# Reading nanobody mutations against an RloB domain-containing protein

The target, an RloB domain-containing protein from Clostridiaceae: MAKLNRAGRKHKRNEGTKEAQPGNYLIVTEGTETEVNYFKNIKRIIESSFNNNIIVEKIELDVQGTARSTKVLVNEAIKKRSLKAYSEVWVVFDKDDNQDFDEAISLAKREGLNVAWSNECFELWLLLHFQDLKSAIGRNDYYSKLTTHFKNKNINDGKYNKNINNIFDITSEYVAAAIKRSNALMEDHKKSNIISETKMNPGTKVQDLVSELIQYIK

The starting nanobody: EVQLAESGGGLVEPGGSLRLSCAASGRDLVFMSMGWGRQAPGKQRELVATILIGGTTNYVDSVKGRFTISRDNAKNTVYLQMNSLKPEDTAVYYCNAKAIGPDYTAIDSWGQGTQVTVSS

Computed backbone of the complex, before any changes:
């Protein structure tokens, strides 16, 4: 078969070299248990039935008063990409207290990485499984709202915490709703001419990564 | 489209046991959340046991410790082991499958049901 465009679409790999296999994903997350558990849970489900290779790498950032940068995460993902041929490389990170959020997203895109960001935090993606959210709320409000939904639906004994190992599995029934709500939220920012991802609060692109992965759950 | 065929229902004495089976076709079981619902005469159908895509199981309080849901992915079959049966467990038992369909639509399919009667 004729090879697809080598420039701009793939990392300029030559025809005679090893190409990334379909379904070979590198997912590099900021160091939280929630995001890592979520994507590892998806990985287990997919890999039980396919020869997909999904590698989830947790990168824990130093919190001892050193300035933190989401660009550090992006640069680590670039280094890890060079170790193996991947069909897709994704970075997952939150706005949180990061001052370089927009810059990190731009860097990742220029380097051919895909970005699954959340503003303010990953819990927005989880909350959209159960409700819409049109206005920014505080971080503790995410936990409170998730706990209420978990109680109402008898999920995880009515408790939300950041270390739930099977977090994808117990929310999976609602993932279609989460995708629709997340996309609608991002359309609202577009209609309001908001360009800066820092200003898209609440906003998330995690649905793009999840949509990519769950196509293998058929 | 998912097709579900239940079997294993019957008449049993209180305290007895019964195992229901649900053969699924049209989609691999590994990609579905499966469950058993029941409907007693004059009552609404209620889900009593579920096994999620990733293997997490859930039960309503009235059957916890007595009923066990399990699956055999190789046979594309889900089971409900029902022990210590009580007259109030008498119902038509329905197999349920939930999945993520094309364009991320929700699939929610039910079988035709199998009668379980617990009679003293």
């Amino acid at each position: 078969m004729a090879k697809l465009n080598r420039a701009g679409r793939k990392h300029k790999r030559n025809e005679g070299t090893k190409e990334a296999q379909p379904g070979n994903y590198l997912i590099v997350t900021e160091g939280t248990e929630t995001e890592v558990n979520y994507f590892k849970n998806i990985k287990r489900i997919i890999e039980s039935s396919f020869n997909n290779n999904i590698i989830v790498e947790k990168i824990e950032l130093d919190v001892q008063g050193t300035a933190r940068s989401t660009k550090v995460l992006v640069n680590e993902a670039i280094k890890k990409r060079s170790l193996k041929a991947y069909s897709e490389v994704w970075v997952v990170f939150d706005k949180d207290d990061n001052q370089d959020f927009d810059e990190a997203i731009s860097l990742a895109k220029r380097e051919g990485l895909n970005v699954a960001w959340s503003n303010e935090c990953f819990e927005l993606w989880l909350l959209l499984h159960f409700q819409d959210l049109k206005s920014a709320i505080g971080r503790n409000d995410y936990y409170s709202k998730l706990t209420t939904h978990f109680k109402n639906k008898n999920i995880n004994d009515g408790k939300y915490n950041k270390n739930i190992n099977n977090i994808f599995d117990i929310t999976s029934e609602y993932v279609a709703a989460a995708i629709k709500r997340s996309n609608a939220l991002m359309e609202d920012h577009k209609k309001s001419n908001i360009i800066s991802e820092t200003k898209m609060n609440p906003g998330t692109k995690v649905q793009d990564l999840v949509s990519e992965l769950i196509q293998y759950i058929k | 489209e998912v097709q579900l065929a239940e079997s294993g229902g019957g008449l049993v004495e209180p305290g007895g046991s019964l195992r229901l089976s649900c053969a699924a076709s049209g989609r691999d079981l590994v990609f579905m959340s499966m469950g058993w619902g029941r409907q007693a005469p004059g009552k609404q159908r209620e889900l009593v046991a579920t096994i999620l895509i990733g293997g997490t199981t859930n039960y309503v309080d009235s059957v916890k410790g007595r009923f066990t849901i399990s699956r055999d992915n190789a046979k594309n079959t889900v089971y409900l082991q029902m022990n210590s049966l009580k007259p109030e467990d008498t119902a038509v038992y329905y197999c349920n499958a939930k999945a993520i369909g094309p364009d991320y639509t929700a699939i929610d399919s039910w079988g035709q049901g199998t009668q379980v009667t617990v009679s003293s």

The site is largely helical. With each chain numbered sequentially, the binder's CDR2 hydrogen-bonds to target D169 through the backbone of residues 53 to 56. CDR3 lays I100 and Y104 on a hydrophobic patch around target V175, I179 and I214, while CDR1 reaches target I217 and K218. All structures and binding effects here come from computation rather than experiment.

## M32L + L52S

What happens with leucine at CDR1 position 32 and serine at CDR2 position 52? Predicted affinity is much lower. Binder M32 has no regular partner, but L52 rests against target D169 and I170, a surface that a small polar serine probably covers poorly. The mutant yields no reliable pose to confirm this.

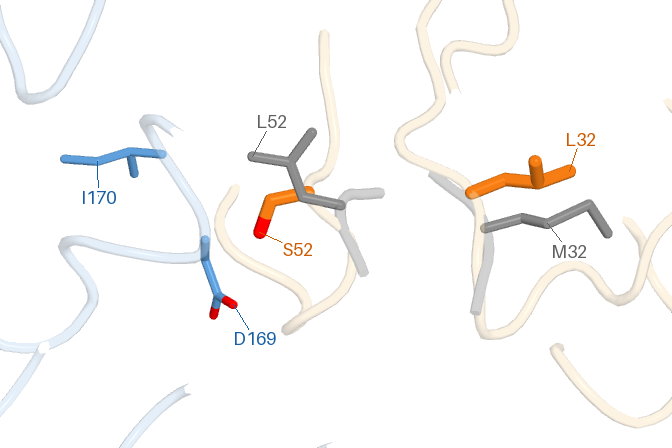
L52S and M32L near target D169 and I170, with old side chains gray, new ones orange and target residues blue. Dashes in these pictures mark polar contacts in a single prediction; the text counts only contacts that most of the models share.

## L52V + I53W

Can CDR2 trade bulk between neighbors, taking valine and tryptophan? This pair is expected to reduce affinity sharply. Valine shortens the side chain lying on target I170, and tryptophan may crowd target I45, where isoleucine sits. With the mutant's placement uncertain, both explanations are tentative.

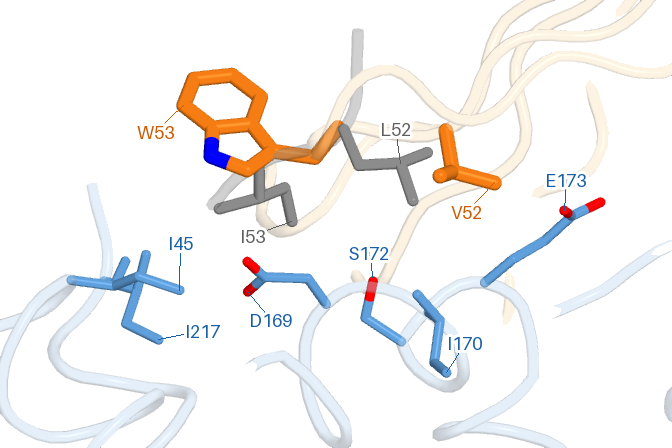
I53W and L52V with target I45, D169 and I170.

## F31N + I53D

How do polar residues fare at CDR1 position 31 and CDR2 position 53? The mutant is predicted to bind far worse, and its pose is unresolved. It gives up the ring that meets target S49, I217 and K218, and its new aspartate may repel target D169.

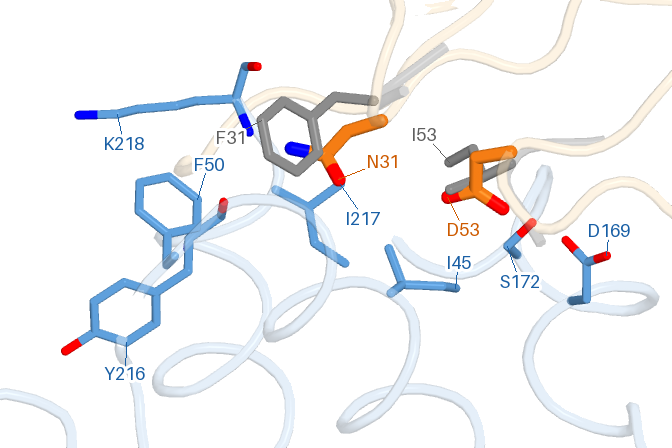
I53D and F31N overlaid on the earlier pose, with target I45, D169 and I217.

## I53R + G55Y

What about arginine and tyrosine in CDR2? They are predicted to impair binding severely. R53 forms a salt bridge with target D169, but binder positions 55 and 56 lose their hydrogen bonds to it. The charge pair apparently cannot make up for the disturbed network.

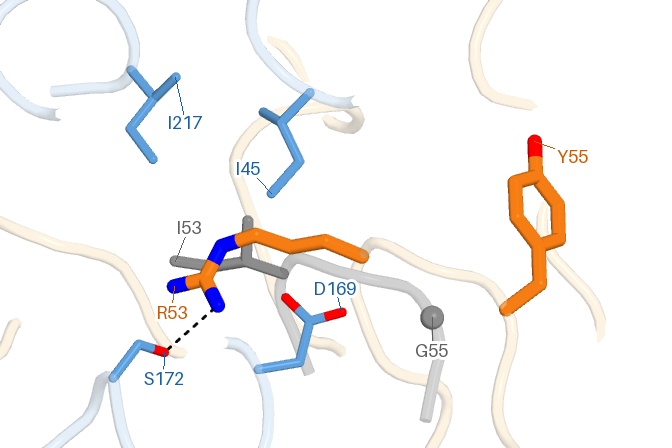
I53R and G55Y with target I45, D169 and S172.

## Y104F + A106S

What if CDR3 loses a hydroxyl at 104 and gains one at 106? Predicted affinity is higher, and this becomes the working design. F104 keeps tyrosine's packing against target I179, S211 and I214 without its hydrogen bond to the S211 backbone, suggesting that bond is dispensable. S106 only grazes target A176, and neither mutation can be credited alone.

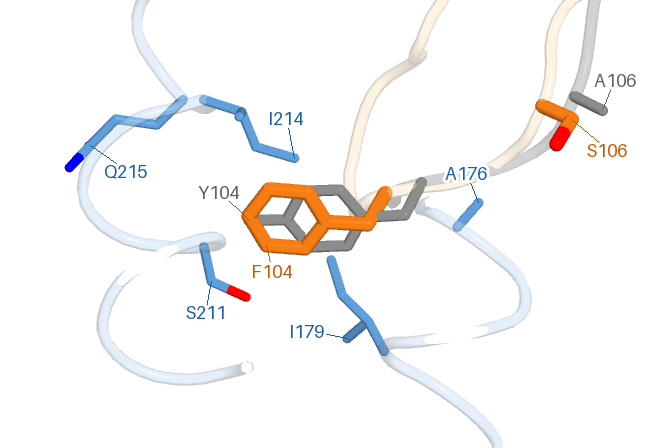
Y104F and A106S with target A176, I179, S211 and I214.

## G54K + G55E

Can the CDR2 glycines become lysine and glutamate? The change is expected to reduce affinity greatly, and no dependable complex emerges. Both glycines offer their backbone to target D169. Long side chains may distort that turn, and glutamate adds negative charge beside an acid.

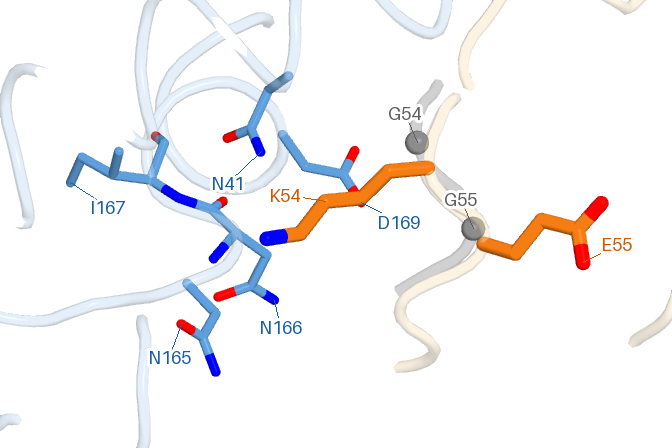
G54K and G55E overlaid on the earlier pose, near target N166 and D169.

## G54A + I100E

What does alanine in CDR2 do alongside glutamate in CDR3? This mutant is predicted to bind worse. A54 retains the backbone bond to target D169, but the nanobody sits differently, with E100 meeting target E173 and Y174 instead of V175 and I214. A carboxylate probably suits that hydrophobic patch poorly.

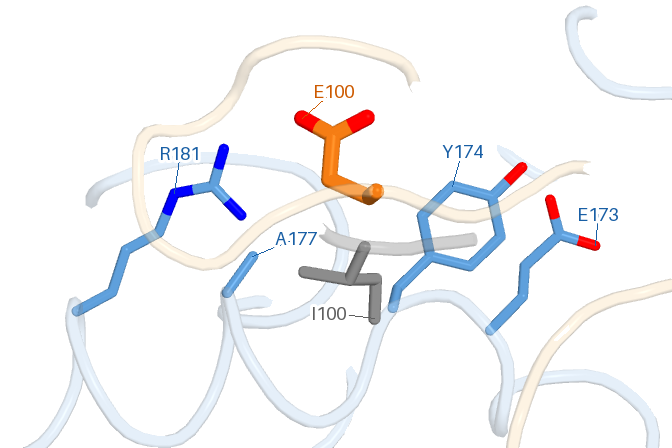
I100E near target E173 and Y174, with the old binder overlaid on the new pose.

## G54W + I100N

And tryptophan and asparagine at those positions? Predicted affinity is far lower. No trustworthy pose shows why, though a large ring could strain the turn at target D169, and asparagine offers little nonpolar surface to target V175 and I214.

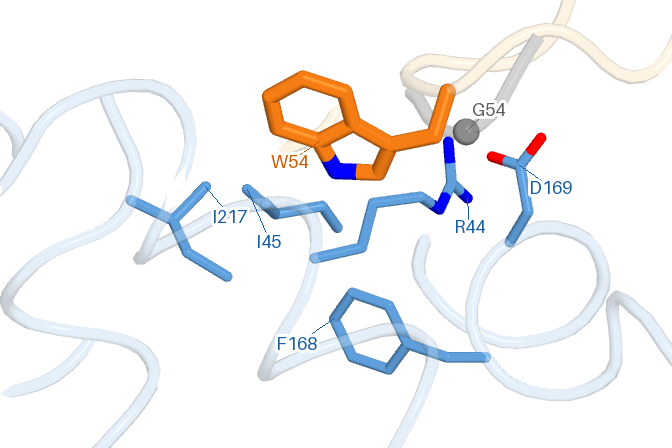
G54W with target I45, F168 and D169.

## V30T + F104E

What follows from threonine in CDR1 and an acid replacing the CDR3 ring? Predicted affinity is about the same, and the working design stays. The binder shifts, losing hydrophobic contacts at positions 100 and 104, while T30 remains peripheral. New salt bridges, from E104 to target K180 and from binder K98 to target E173, may compensate.

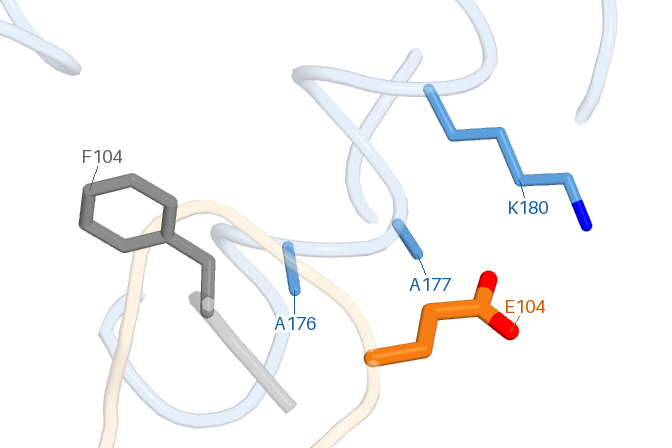
F104E near target A176 and K180, with the old binder overlaid on the new pose.

## G55N + I100Y

How does asparagine in the CDR2 turn combine with tyrosine in CDR3? Binding is predicted to be essentially unchanged, and neither is kept. N55 preserves the backbone bond to target D169, so that bond does not require glycine. Y100 makes only glancing contact, and binder F104 leaves target I179 and S211. The contacts do not readily explain why this is tolerated.

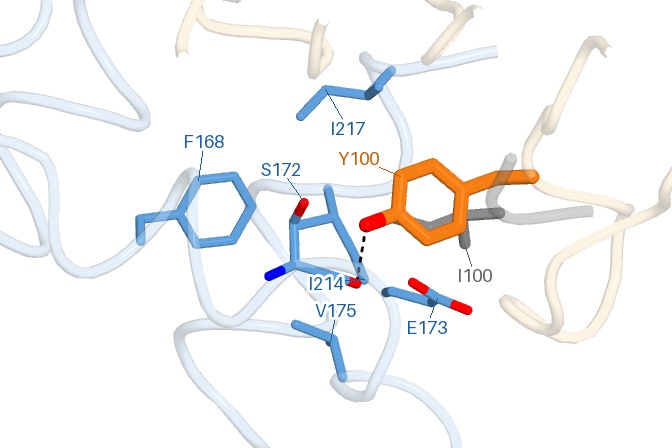
I100Y with target S172, E173 and I217.

## G54S + I100R

Is there room for serine in the turn and arginine in CDR3? The pair is predicted to impair binding heavily, leaving the pose in doubt. Serine may restrict the backbone near target D169, while arginine brings charge toward nonpolar target V175 and I214.

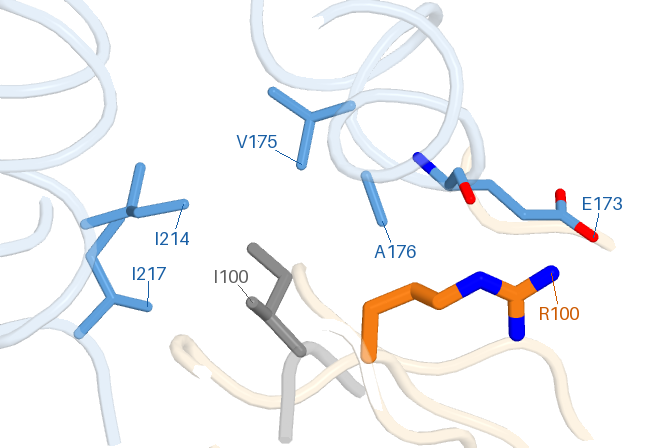
I100R with target E173, V175 and I214.

## I100V + S106N

What do valine and asparagine bring to CDR3? They are expected to reduce affinity. One carbon shorter than isoleucine, V100 loses target I214 and merely brushes V175, while N106 stays at the margin. Looser packing is a plausible cause.

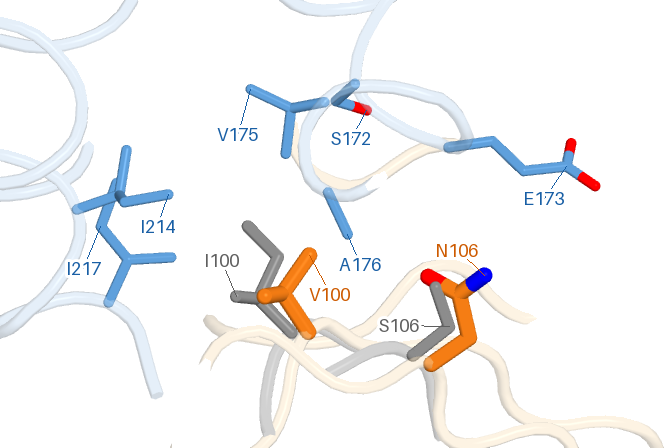
I100V and S106N with target V175, A176 and I214.

## I53K + T56R

How does CDR2 respond to added positive charge? The mutant is predicted to bind much worse and has no convincing pose. Binder I53 normally leans on target I45, and T56 hydrogen-bonds to target N166 and D169. Long, flexible cations may be unable to reproduce this close fit.

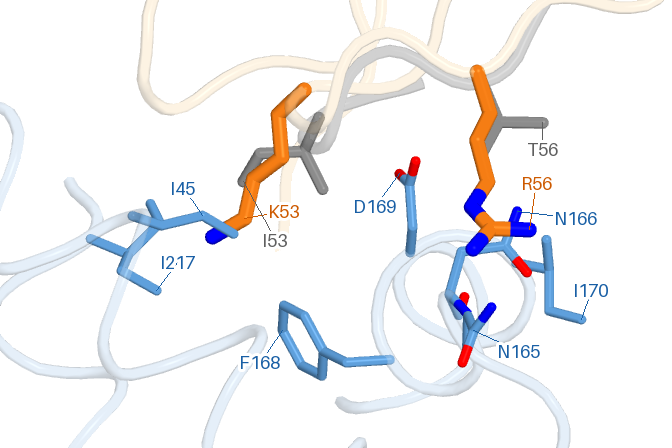
T56R and I53K overlaid on the earlier pose, with target I45, N166 and D169.

## L52A + F104G

Suppose side chains shrink in both CDR2 and CDR3? Predicted affinity is much lower. A52 still touches target D169 but loses I170. G104 gains a backbone bond to target A176 yet leaves target I179, S211 and I214, so the shifted binder probably suffers from thinner packing in both loops.

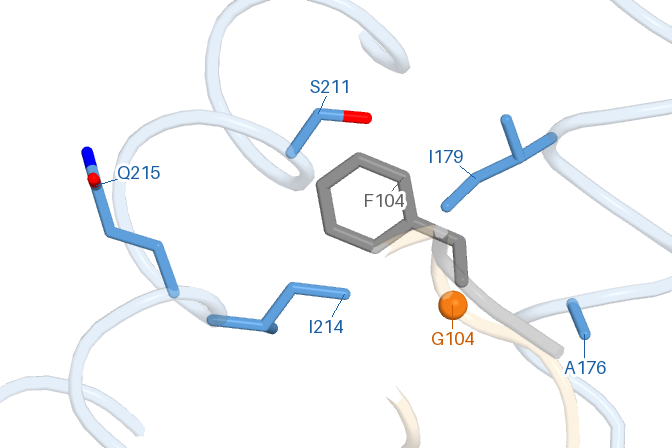
F104G with target A176, I179, S211 and I214.

## L52G + F104Y

What if position 52 becomes glycine while 104 returns to tyrosine? This is expected to reduce affinity substantially. Y104 recovers its original contacts, whereas G52 loses target I170 and scarcely reaches D169. That points toward the missing leucine, although the pair does not isolate it.

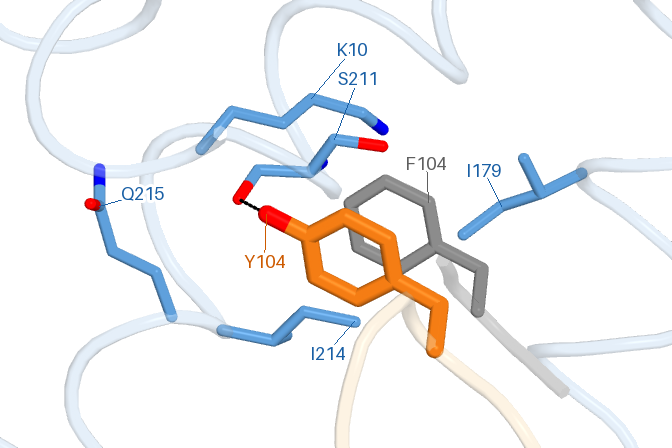
F104Y with target I179, S211 and I214.

## R27D + I100L

What comes of a charge reversal in CDR1 and leucine in CDR3? The pair is predicted to improve binding and joins the working design. D27 drops arginine's contacts with target I217 and K218, and L100 settles against target A176. As the pose shifts, binder F31 releases its contacts, while V30 meets target I217 and M32 meets target F168 and S172. The gain may reflect this broader repacking.

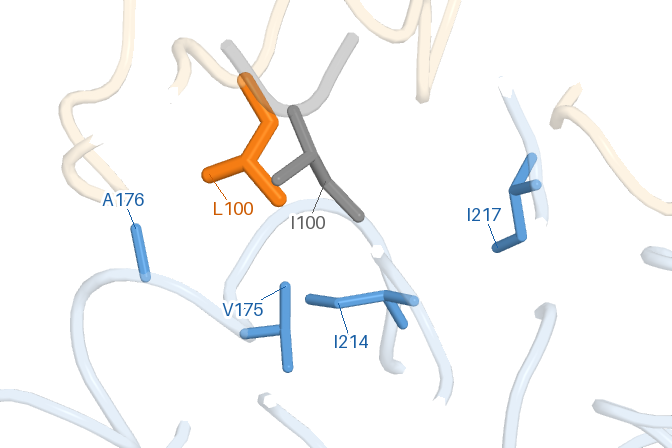
I100L with target V175, A176 and I214.

## M32L + L52Y

How does leucine at 32 fare when its CDR2 partner is tyrosine? Together they are expected to enhance affinity, and both are carried forward. Y52 keeps leucine's contacts with target D169, I170 and E173, perhaps covering them more fully, and L32 lies against target S172 and E173. Binder N58 and Y59 gain hydrogen bonds to target N154. M32L also appears with L52S, but both its partner and its background differ here.

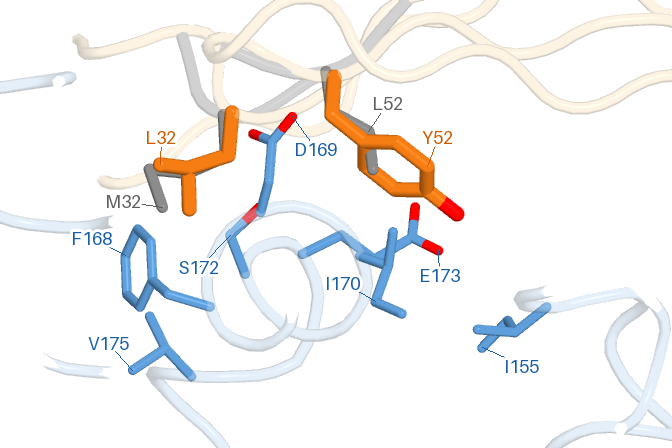
L52Y and M32L with target D169, I170, S172 and E173.

## Y52A + F104G

Can alanine and glycine stand in for these CDR2 and CDR3 rings? The mutant is predicted to bind worse, so the working design stands. A52 retains only target D169, G104 abandons the hydrophobic patch, and binder Y59 loses its bond to target N154. Lost packing again seems the likely cost.

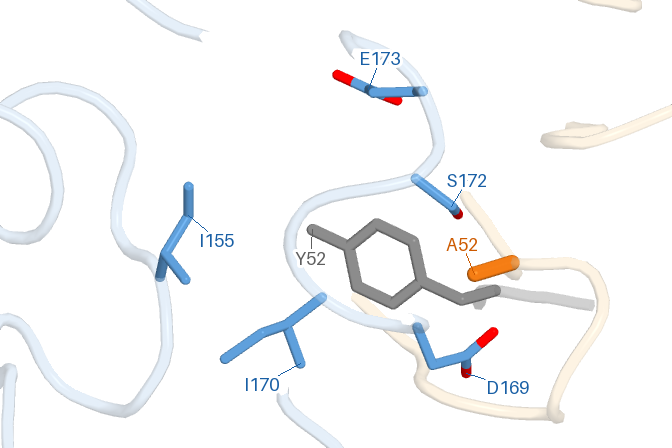
Y52A with target D169, I170 and E173.

## R27D + M32L + L52Y + I100L + Y104F + A106S

The best design overall: EVQLAESGGGLVEPGGSLRLSCAASGDDLVFLSMGWGRQAPGKQRELVATIYIGGTTNYVDSVKGRFTISRDNAKNTVYLQMNSLKPEDTAVYYCNAKALGPDFTSIDSWGQGTQVTVSS

It is predicted to bind far better than the starting nanobody, with a confidently modelled interface.

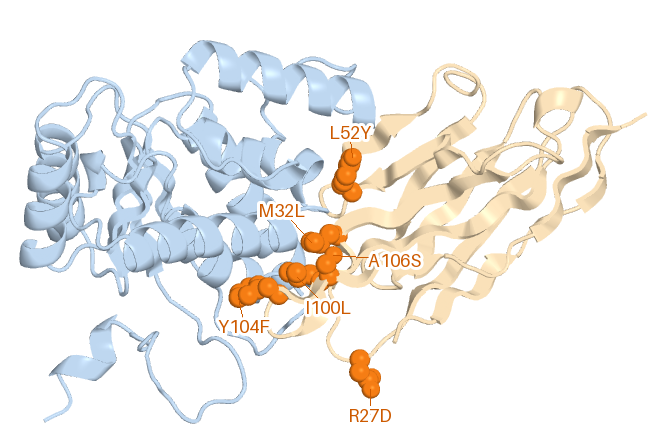
The whole final complex, with the target pale blue, the binder pale orange and mutated side chains as orange spheres.

## What this target wants

The predictions favor a CDR2 turn that presents its backbone to target D169, with G54, G55 and T56 intact, although asparagine is tolerated at 55 in one pairing. Beside it, they favor a substantial side chain at 52, leucine or tyrosine, over target I170, and isoleucine at 53 against target I45.

In CDR3, the preferred model places L100 on target I214 and F104 across target I179, S211, I214 and Q215. Glutamate at 104 may offer an alternative through target K180, without a predicted gain. Binder V30 and L32 add nonpolar packing, N58 and Y59 bond to target N154, and binder K98 and K64 pair with target E173 and D157.

Because the mutations come in pairs, the cautions are inferences. The predictions disfavor shrinking 52, replacing G54, putting charge or tryptophan at 53, placing a short or charged residue at 100, and stripping 104 to glycine. Even around acidic target D169, they favor preserving the loop's fit over adding positive charge.